The target is an RHS repeat domain-containing protein from Oceanospirillum beijerinckii, possibly just one domain of it. The binding site spans strands and their connecting loops, with a hydrophobic patch among many acidic side chains.

Target sequence: MQVQTNQQLPVSFRYDAQGRISQRITHLEDSEKPNIRTWYYDDNGEQPVRIQWEDGTSSQFEYDVEGNLVSTVNPAGHSERYQYGAFDKLIQSTDPLGASTFYFYNKEGEFSGVANS

The binder is a nanobody, numbered sequentially along its chain.

Starting sequence: DVQLQESGGGSVQAGGSLTLSCTASGLIYDFNIMGWYRQAPGKERELIATIKPRGRAYYKDSVQGRFIITRDNTGDNTKSTVTLQMNRLKPEDTAVYYCNTFDLLSKKETWGQGTRVTVSS

Folding the sequences together gives this model.
Amino acid sequence: MQVQTNQQLPVSFRYDAQGRISQRITHLEDSEKPNIRTWYYDDNGEQPVRIQWEDGTSSQFEYDVEGNLVSTVNPAGHSERYQYGAFDKLIQSTDPLGASTFYFYNKEGEFSGVANS
Amino acid sequence: DVQLQESGGGSVQAGGSLTLSCTASGLIYDFNIMGWYRQAPGKERELIATIKPRGRAYYKDSVQGRFIITRDNTGDNTKSTVTLQMNRLKPEDTAVYYCNTFDLLSKKETWGQGTRVTVSS
């Protein structure tokens, strides 16, 4: 039970039969309808393949066999792809038009810059 | 905006242990890689450990086998706590330790304020 210290109602959570978070429900002070964020999964997946945001829009997600996020589709339907290097750090993203951004790190692993194609 | 709260630093004798904690908020934990860096006096800041949202970890060779990074994501998908258990500490582990996040959706990196660890011989 969450103790409320302001005028905002508590946040509730729902889980599916496999124990994965499926909803986050926030009650707003001046609204009869709560804000709801919903997670969707493949049957046995541990990572969401789609999130429906509180404003009703959705994003979609794909992963490689190692569990790295390799693709997103934003609410406008635009996709982006990702590639990873050492320490699972992002080294390249590719926008919907095929343009790439490259992310560089020094030998100590600290971010050092970006470059566009 | 992502906010980081670090804790657990302090002084310890060589051979001892310390646990650092970092709670990140204002993020969606499925899309944030978190990690620990350290900066010893007179040295460059260096990455020592990272952890993916679902728990796969990588370590720099100098801490492999002595340090253990773990991650506990909250059920609200907006918070994540990362813990660094540091065992068999050596004087060369003396440094300011920084928590770090990288958000794959926004491409934004966020740093904690740092917590000091001193290992005396």
């Amino acid at each position: 039970m969450q103790v409320q210290t302001n005028q905002q109602l508590p946040v509730s959570f729902r889980y599916d039969a496999q124990g994965r978070i499926s909803q986050r429900i926030t009650h707003l002070e001046d609204s009869e309808k709560p804000n709801i964020r919903t997670w969707y999964y493949d049957d046995n997946g541990e990572q969401p393949v789609r999130i429906q945001w509180e404003d009703g829009t959705s994003s979609q997600f794909e992963y490689d066999v190692e569990g790295n996020l390799v693709s997103t589709v934003n609410p406008a339907g635009h996709s982006e792809r990702y590639q990873y290097g050492a320490f699972d750090k992002l080294i390249q993203s590719t926008d919907p038009l095929g343009a790439s951004t490259f992310y560089f790190y020094n030998k100590e692993g600290e971010f050092s810059g970006v470059a566009n194609s | 905006d992502v906010q980081l709260q670090e804790s657990g630093g302090g002084s310890v004798q060589a051979g001892g242990s310390l646990t650092l904690s970092c709670t990140a908020s204002g993020l969606i934990y499925d899309f944030n890689i978190m990690g620990w860096y350290r900066q010893a006096p007179g040295k460059e800041r260096e990455l020592i450990a990272t952890i993916k949202p679902r728990g796969r970890a990588y370590y720099k060779d100098s801490v492999q086998g002595r340090f253990i990074i773990t991650r506990d994501n909250t059920g609200d998908n907006t918070k994540s706590t990362v813990t660094l258990q540091m065992n068999r500490l050596k004087p060369e582990d003396t440094a300011v330790y920084y928590c770090n996040t990288f958000d794959l959706l926004s491409k934004k990196e966020t740093w904690g304020q740092g917590t000091r660890v001193t290992v005396s011989s």

At the outset, the binder's CDR1 lies against target P48, I51 and F61, CDR2 meets target E66, F87 and D88, and CDR3 reaches target Y84 and L90. Framework residues add contacts around target E108 to E110. All structures and binding changes here are computational predictions, not experimental observations.

The first variant combines F31N in CDR1 with F102P in CDR3, and the modelled interface deteriorates sharply. Binder F31 had rested against target I51, F61 and L69, and binder F102 against target L90. With both rings gone, the nanobody cannot be placed reliably, and the swaps' effects cannot be separated.

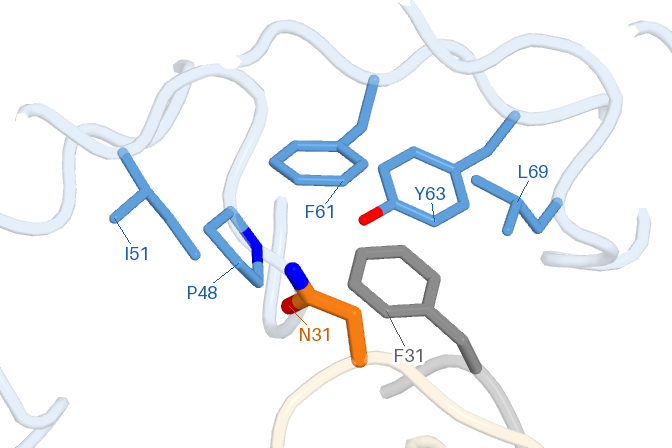
F31N beside target I51, F61 and L69, with the old side chain gray, the new one orange and target residues blue. Only one of the repeated predictions is pictured each time, with dashes for its possible hydrogen bonds; the description keeps to bonds found in a majority of the models.

K52R with R54K, both in CDR2, gives a predicted gain. Arginine 52 keeps the lysine's hydrogen bond to target N68 and salt bridge to target D88, and its broader tip also lies against N68. Lysine 54 trades a hydrogen bond to the target E46 backbone for contact with target G67. Either swap could be responsible, and both carry forward.

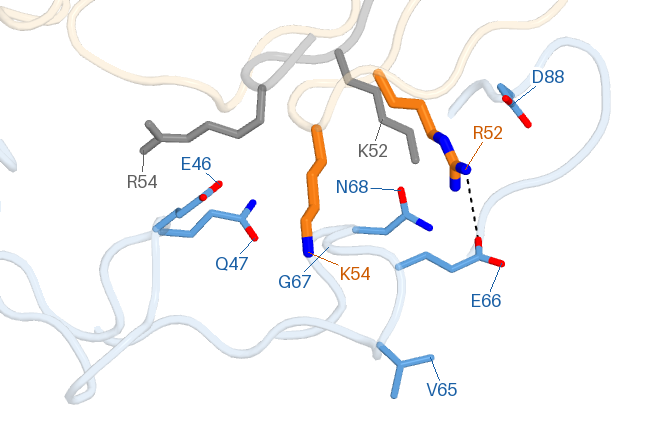
K52R and R54K near target E46, G67, N68 and D88.

Pairing R52L with Y58T is computed to be strongly unfavorable. Leucine 52 still touches target D88 but can form neither the salt bridge nor the hydrogen bond to target N68. Threonine 58 retains target F87 and loses D88. Stripping polar partners from this acidic region is a plausible cause.

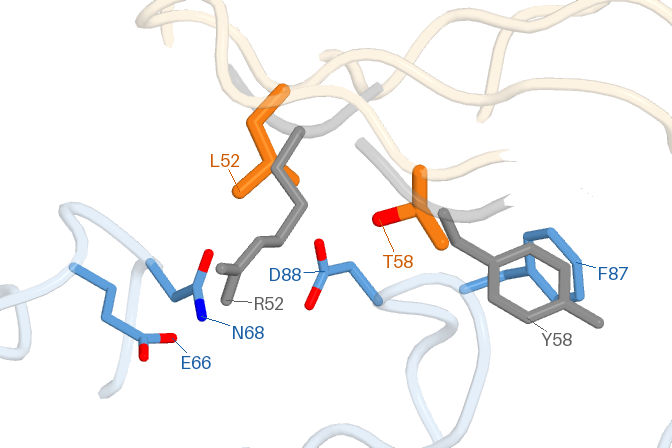
R52L and Y58T with target N68, F87 and D88.

In CDR3, F102V with K107Q brings a large predicted loss. Both original side chains contacted target L90, and the lysine also paired with target E80. Valine is shorter and glutamine uncharged, so either could matter, but the variant's placement is too uncertain to tell.

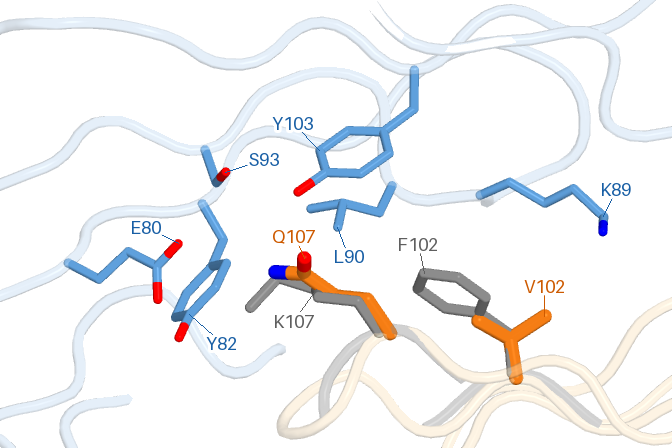
F102V and K107Q, laid onto the earlier design's pose, near target E80, L90 and Y103.

L104I leaves the modelled interface about as good as before. Isoleucine stays against target Y84 and exchanges target L69 and L90 for Y82, apparently an even trade of hydrophobic contacts. The swap is not kept.

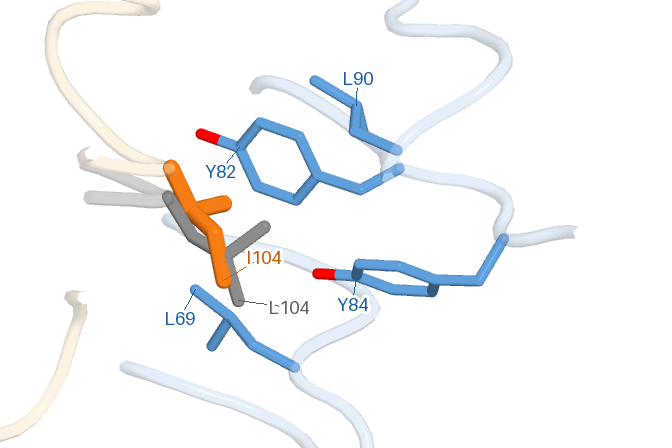
L104I among target L69, Y82, Y84 and L90.

With Y29F and Y58S, the modelled interface improves. Binder residue 29 has no lasting target contact in either form. Serine 58 keeps target F87 and gives up D88, while binder I33, L47 and T50 gain contacts along target F87 to K89. Removing the bulky tyrosine may let this face settle closer, though that swap is not isolated. Both join the best design so far.

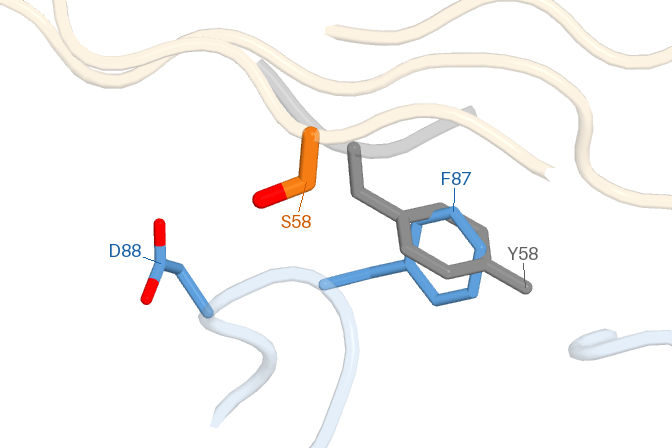
Y58S next to target F87 and D88.

K54W with L104V produces no clear predicted change and is set aside. Tryptophan adds target P48 to the lysine's contacts with target E46 and Q47, while valine holds target Y84 and trades L69 for Y82. Both positions seem tolerant, although opposing effects could cancel.

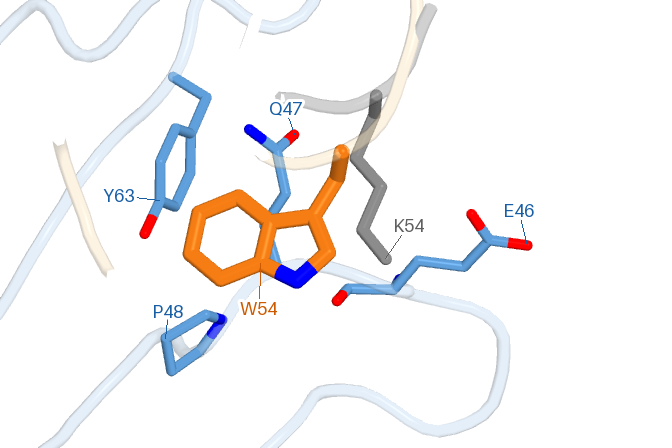
K54W beside target E46, Q47 and P48.

The variant carrying F31W and R56G scores far below the best design so far in the model. Tryptophan preserves most of the phenylalanine's hydrophobic contacts, losing only target Y63. Glycine removes the salt bridge from binder R56 to target E66. That looks the more obvious cost, but a poorer fit of the larger ring remains possible.

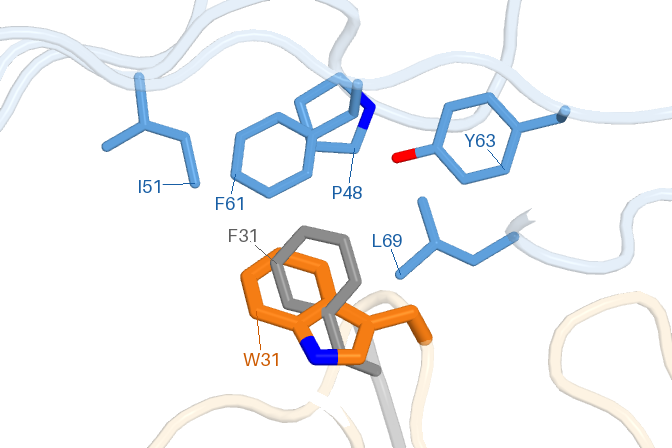
F31W among target P48, I51, F61, Y63 and L69.

F31V on its own causes a large predicted loss. The phenylalanine had touched target P48, I51, F61, Y63 and L69, and with valine no dependable binding arrangement emerges. Hydrophobicity alone is evidently insufficient, and the position probably needs a ring's reach to span this patch.

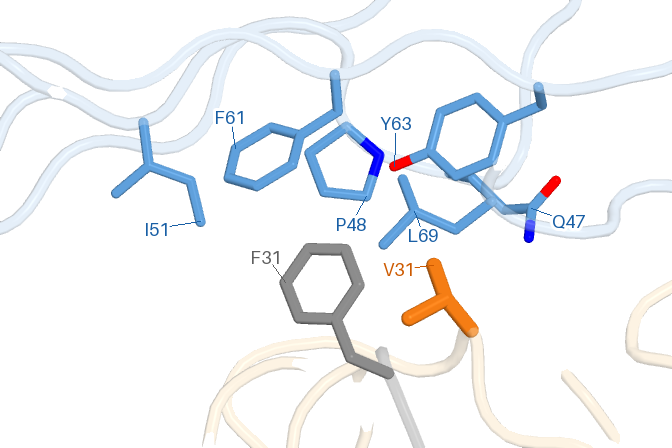
F31V with target P48, I51, F61, Y63 and L69.

When D30N and R56N are combined, the modelled interface deteriorates markedly. Asparagine 30 remains against target P48 but loses the aspartate's hydrogen bond to target W39. Asparagine 56, short and neutral, only grazes target E66, where arginine made a salt bridge. Both losses may contribute.

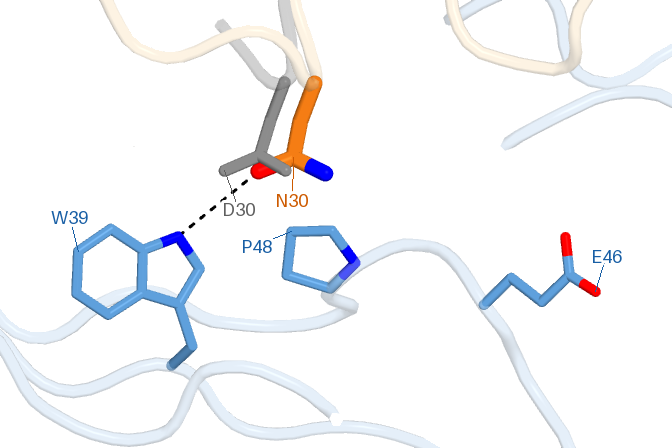
D30N near target W39, E46 and P48.

The single swap L104Y is computed to be favorable. Leucine contacted target L69 and Y84, whereas tyrosine lies against Y84 and L90 and hydrogen-bonds to the target D88 backbone. A ring with a polar tip can do both jobs, which may explain why it gains where isoleucine did not. It is carried forward.

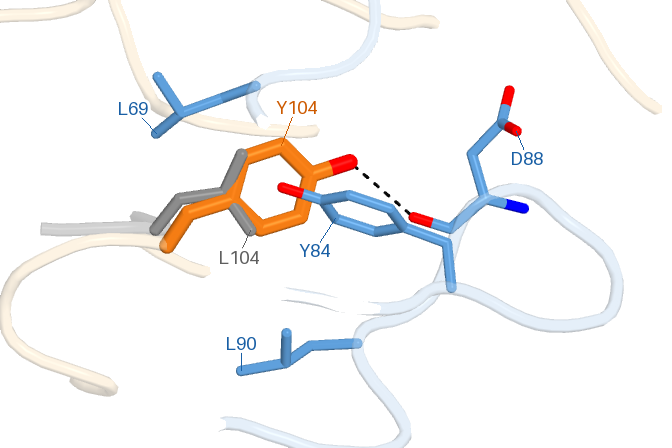
L104Y among target L69, Y84, D88 and L90.

L27S and I33L, both in CDR1, yield a predicted gain and are retained. Binder residue 27 has no persistent target contact before or after. Leucine 33 keeps the isoleucine's contact with target D88 and extends to K89. Its different branching may fit better, though an indirect effect of the serine cannot be excluded.

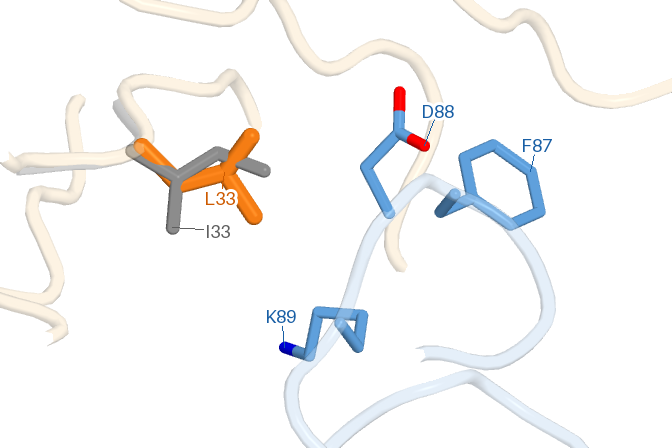
I33L beside target F87, D88 and K89.

S58T together with F102S is computed to be highly unfavorable. Threonine touches target F87 just as serine did. Serine 102, however, loses the phenylalanine's contact with target L90 and merely brushes K89, and binder Y104 also loses L90. Uncovering that leucine is the likelier explanation.

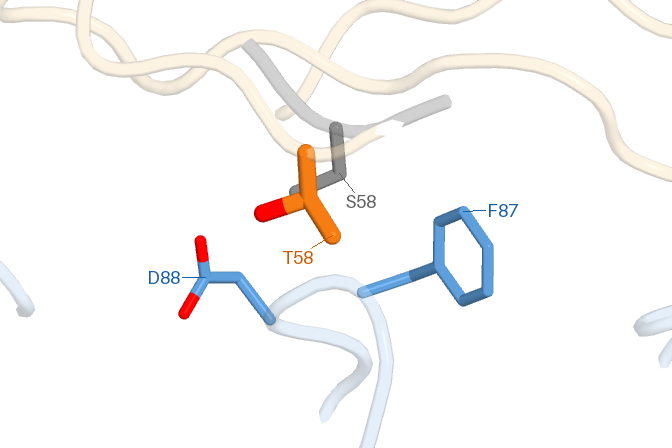
S58T next to target F87 and D88.

Combining F31V with T50F leads to a large predicted loss. Valine leaves the hydrophobic patch and only skims target Q47. Phenylalanine 50 touches target F87 but cannot make the threonine's hydrogen bond to its backbone. The nanobody shifts, bringing binder F29 against target P48 and F61 without rescuing the design. Since F31V was costly alone, T50F's share is unclear.

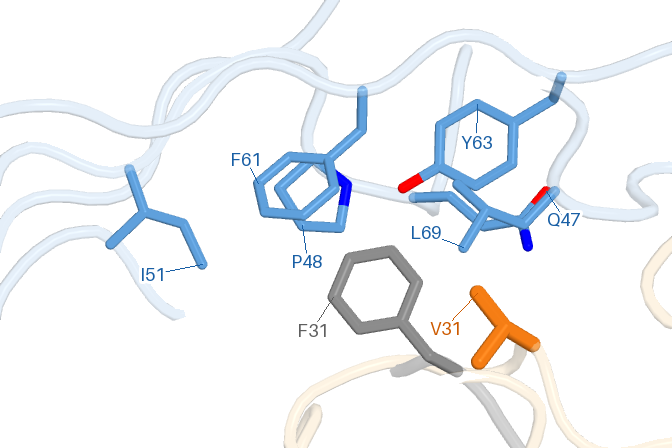
F31V near target Q47, P48, I51 and F61.

D30V scores below the best design so far in the prediction. Valine preserves the contact with target P48 but cannot accept a hydrogen bond from target W39, and binder R56 and Y104 each lose a contact too. Asparagine also lacked the W39 bond, suggesting that the carboxylate suits this spot.

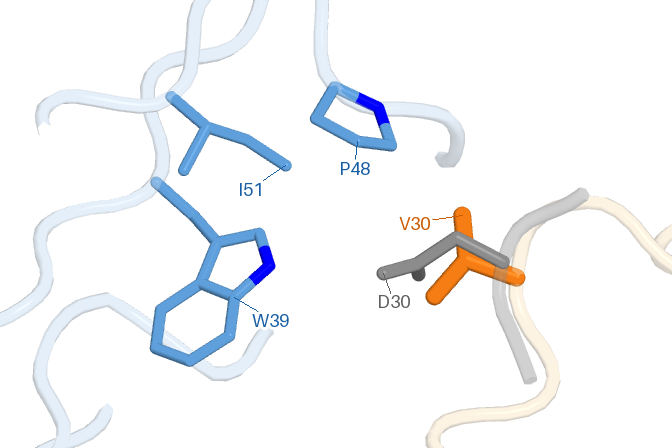
D30V with target W39, P48 and I51.

With S58G and L105S, the modelled interface deteriorates greatly, and the nanobody's position becomes uncertain. Serine 58 had contacted target F87, while leucine 105 only lightly touched target F61, L69, T72 and Y82. These modest contacts do not readily explain so large a loss.

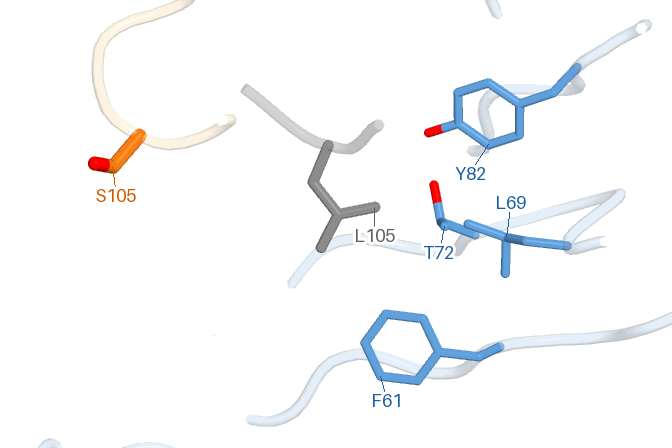
L105S, laid onto the earlier design's pose, near target F61, L69, T72 and Y82.

The best design overall carries L27S, Y29F, I33L, K52R, R54K, Y58S and L104Y. It shows a large predicted gain over the start, and its interface is modelled with confidence.

Final sequence: DVQLQESGGGSVQAGGSLTLSCTASGSIFDFNLMGWYRQAPGKERELIATIRPKGRASYKDSVQGRFIITRDNTGDNTKSTVTLQMNRLKPEDTAVYYCNTFDYLSKKETWGQGTRVTVSS

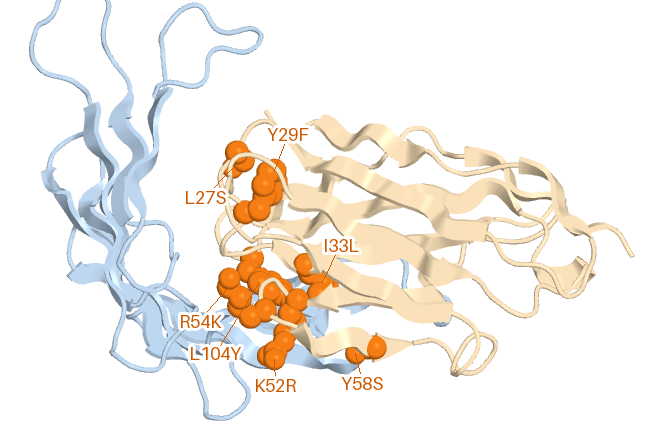
The whole final complex, with the target pale blue, the binder pale orange and side chains that differ from the start as orange spheres.

For this target, the predictions favor a binder that covers the hydrophobic patches with rings and meets the acidic residues with positive charge. Single swaps give the clearest evidence: phenylalanine at binder position 31 against target P48, I51, F61 and L69, aspartate at 30 for target W39, and tyrosine at 104 for target Y84, L90 and the D88 backbone.

Paired swaps suggest, less firmly, arginines at binder 52 and 56 facing target E66, N68 and D88, phenylalanine at 102 over target L90, and lysine at 107 near target E80. They also favor leucine at 33 and a small serine at 58 along target F87 to K89, while 54 appears permissive. Binder framework residues Y37, R45, L47 and K60 meet target E108 to E110, though no swap tests them. The predictions argue against shrinking the rings at 31 or 102, neutralizing 30, 52 or 56, and trading a hydrogen-bonding side chain for a purely hydrophobic one where the target offers it a partner.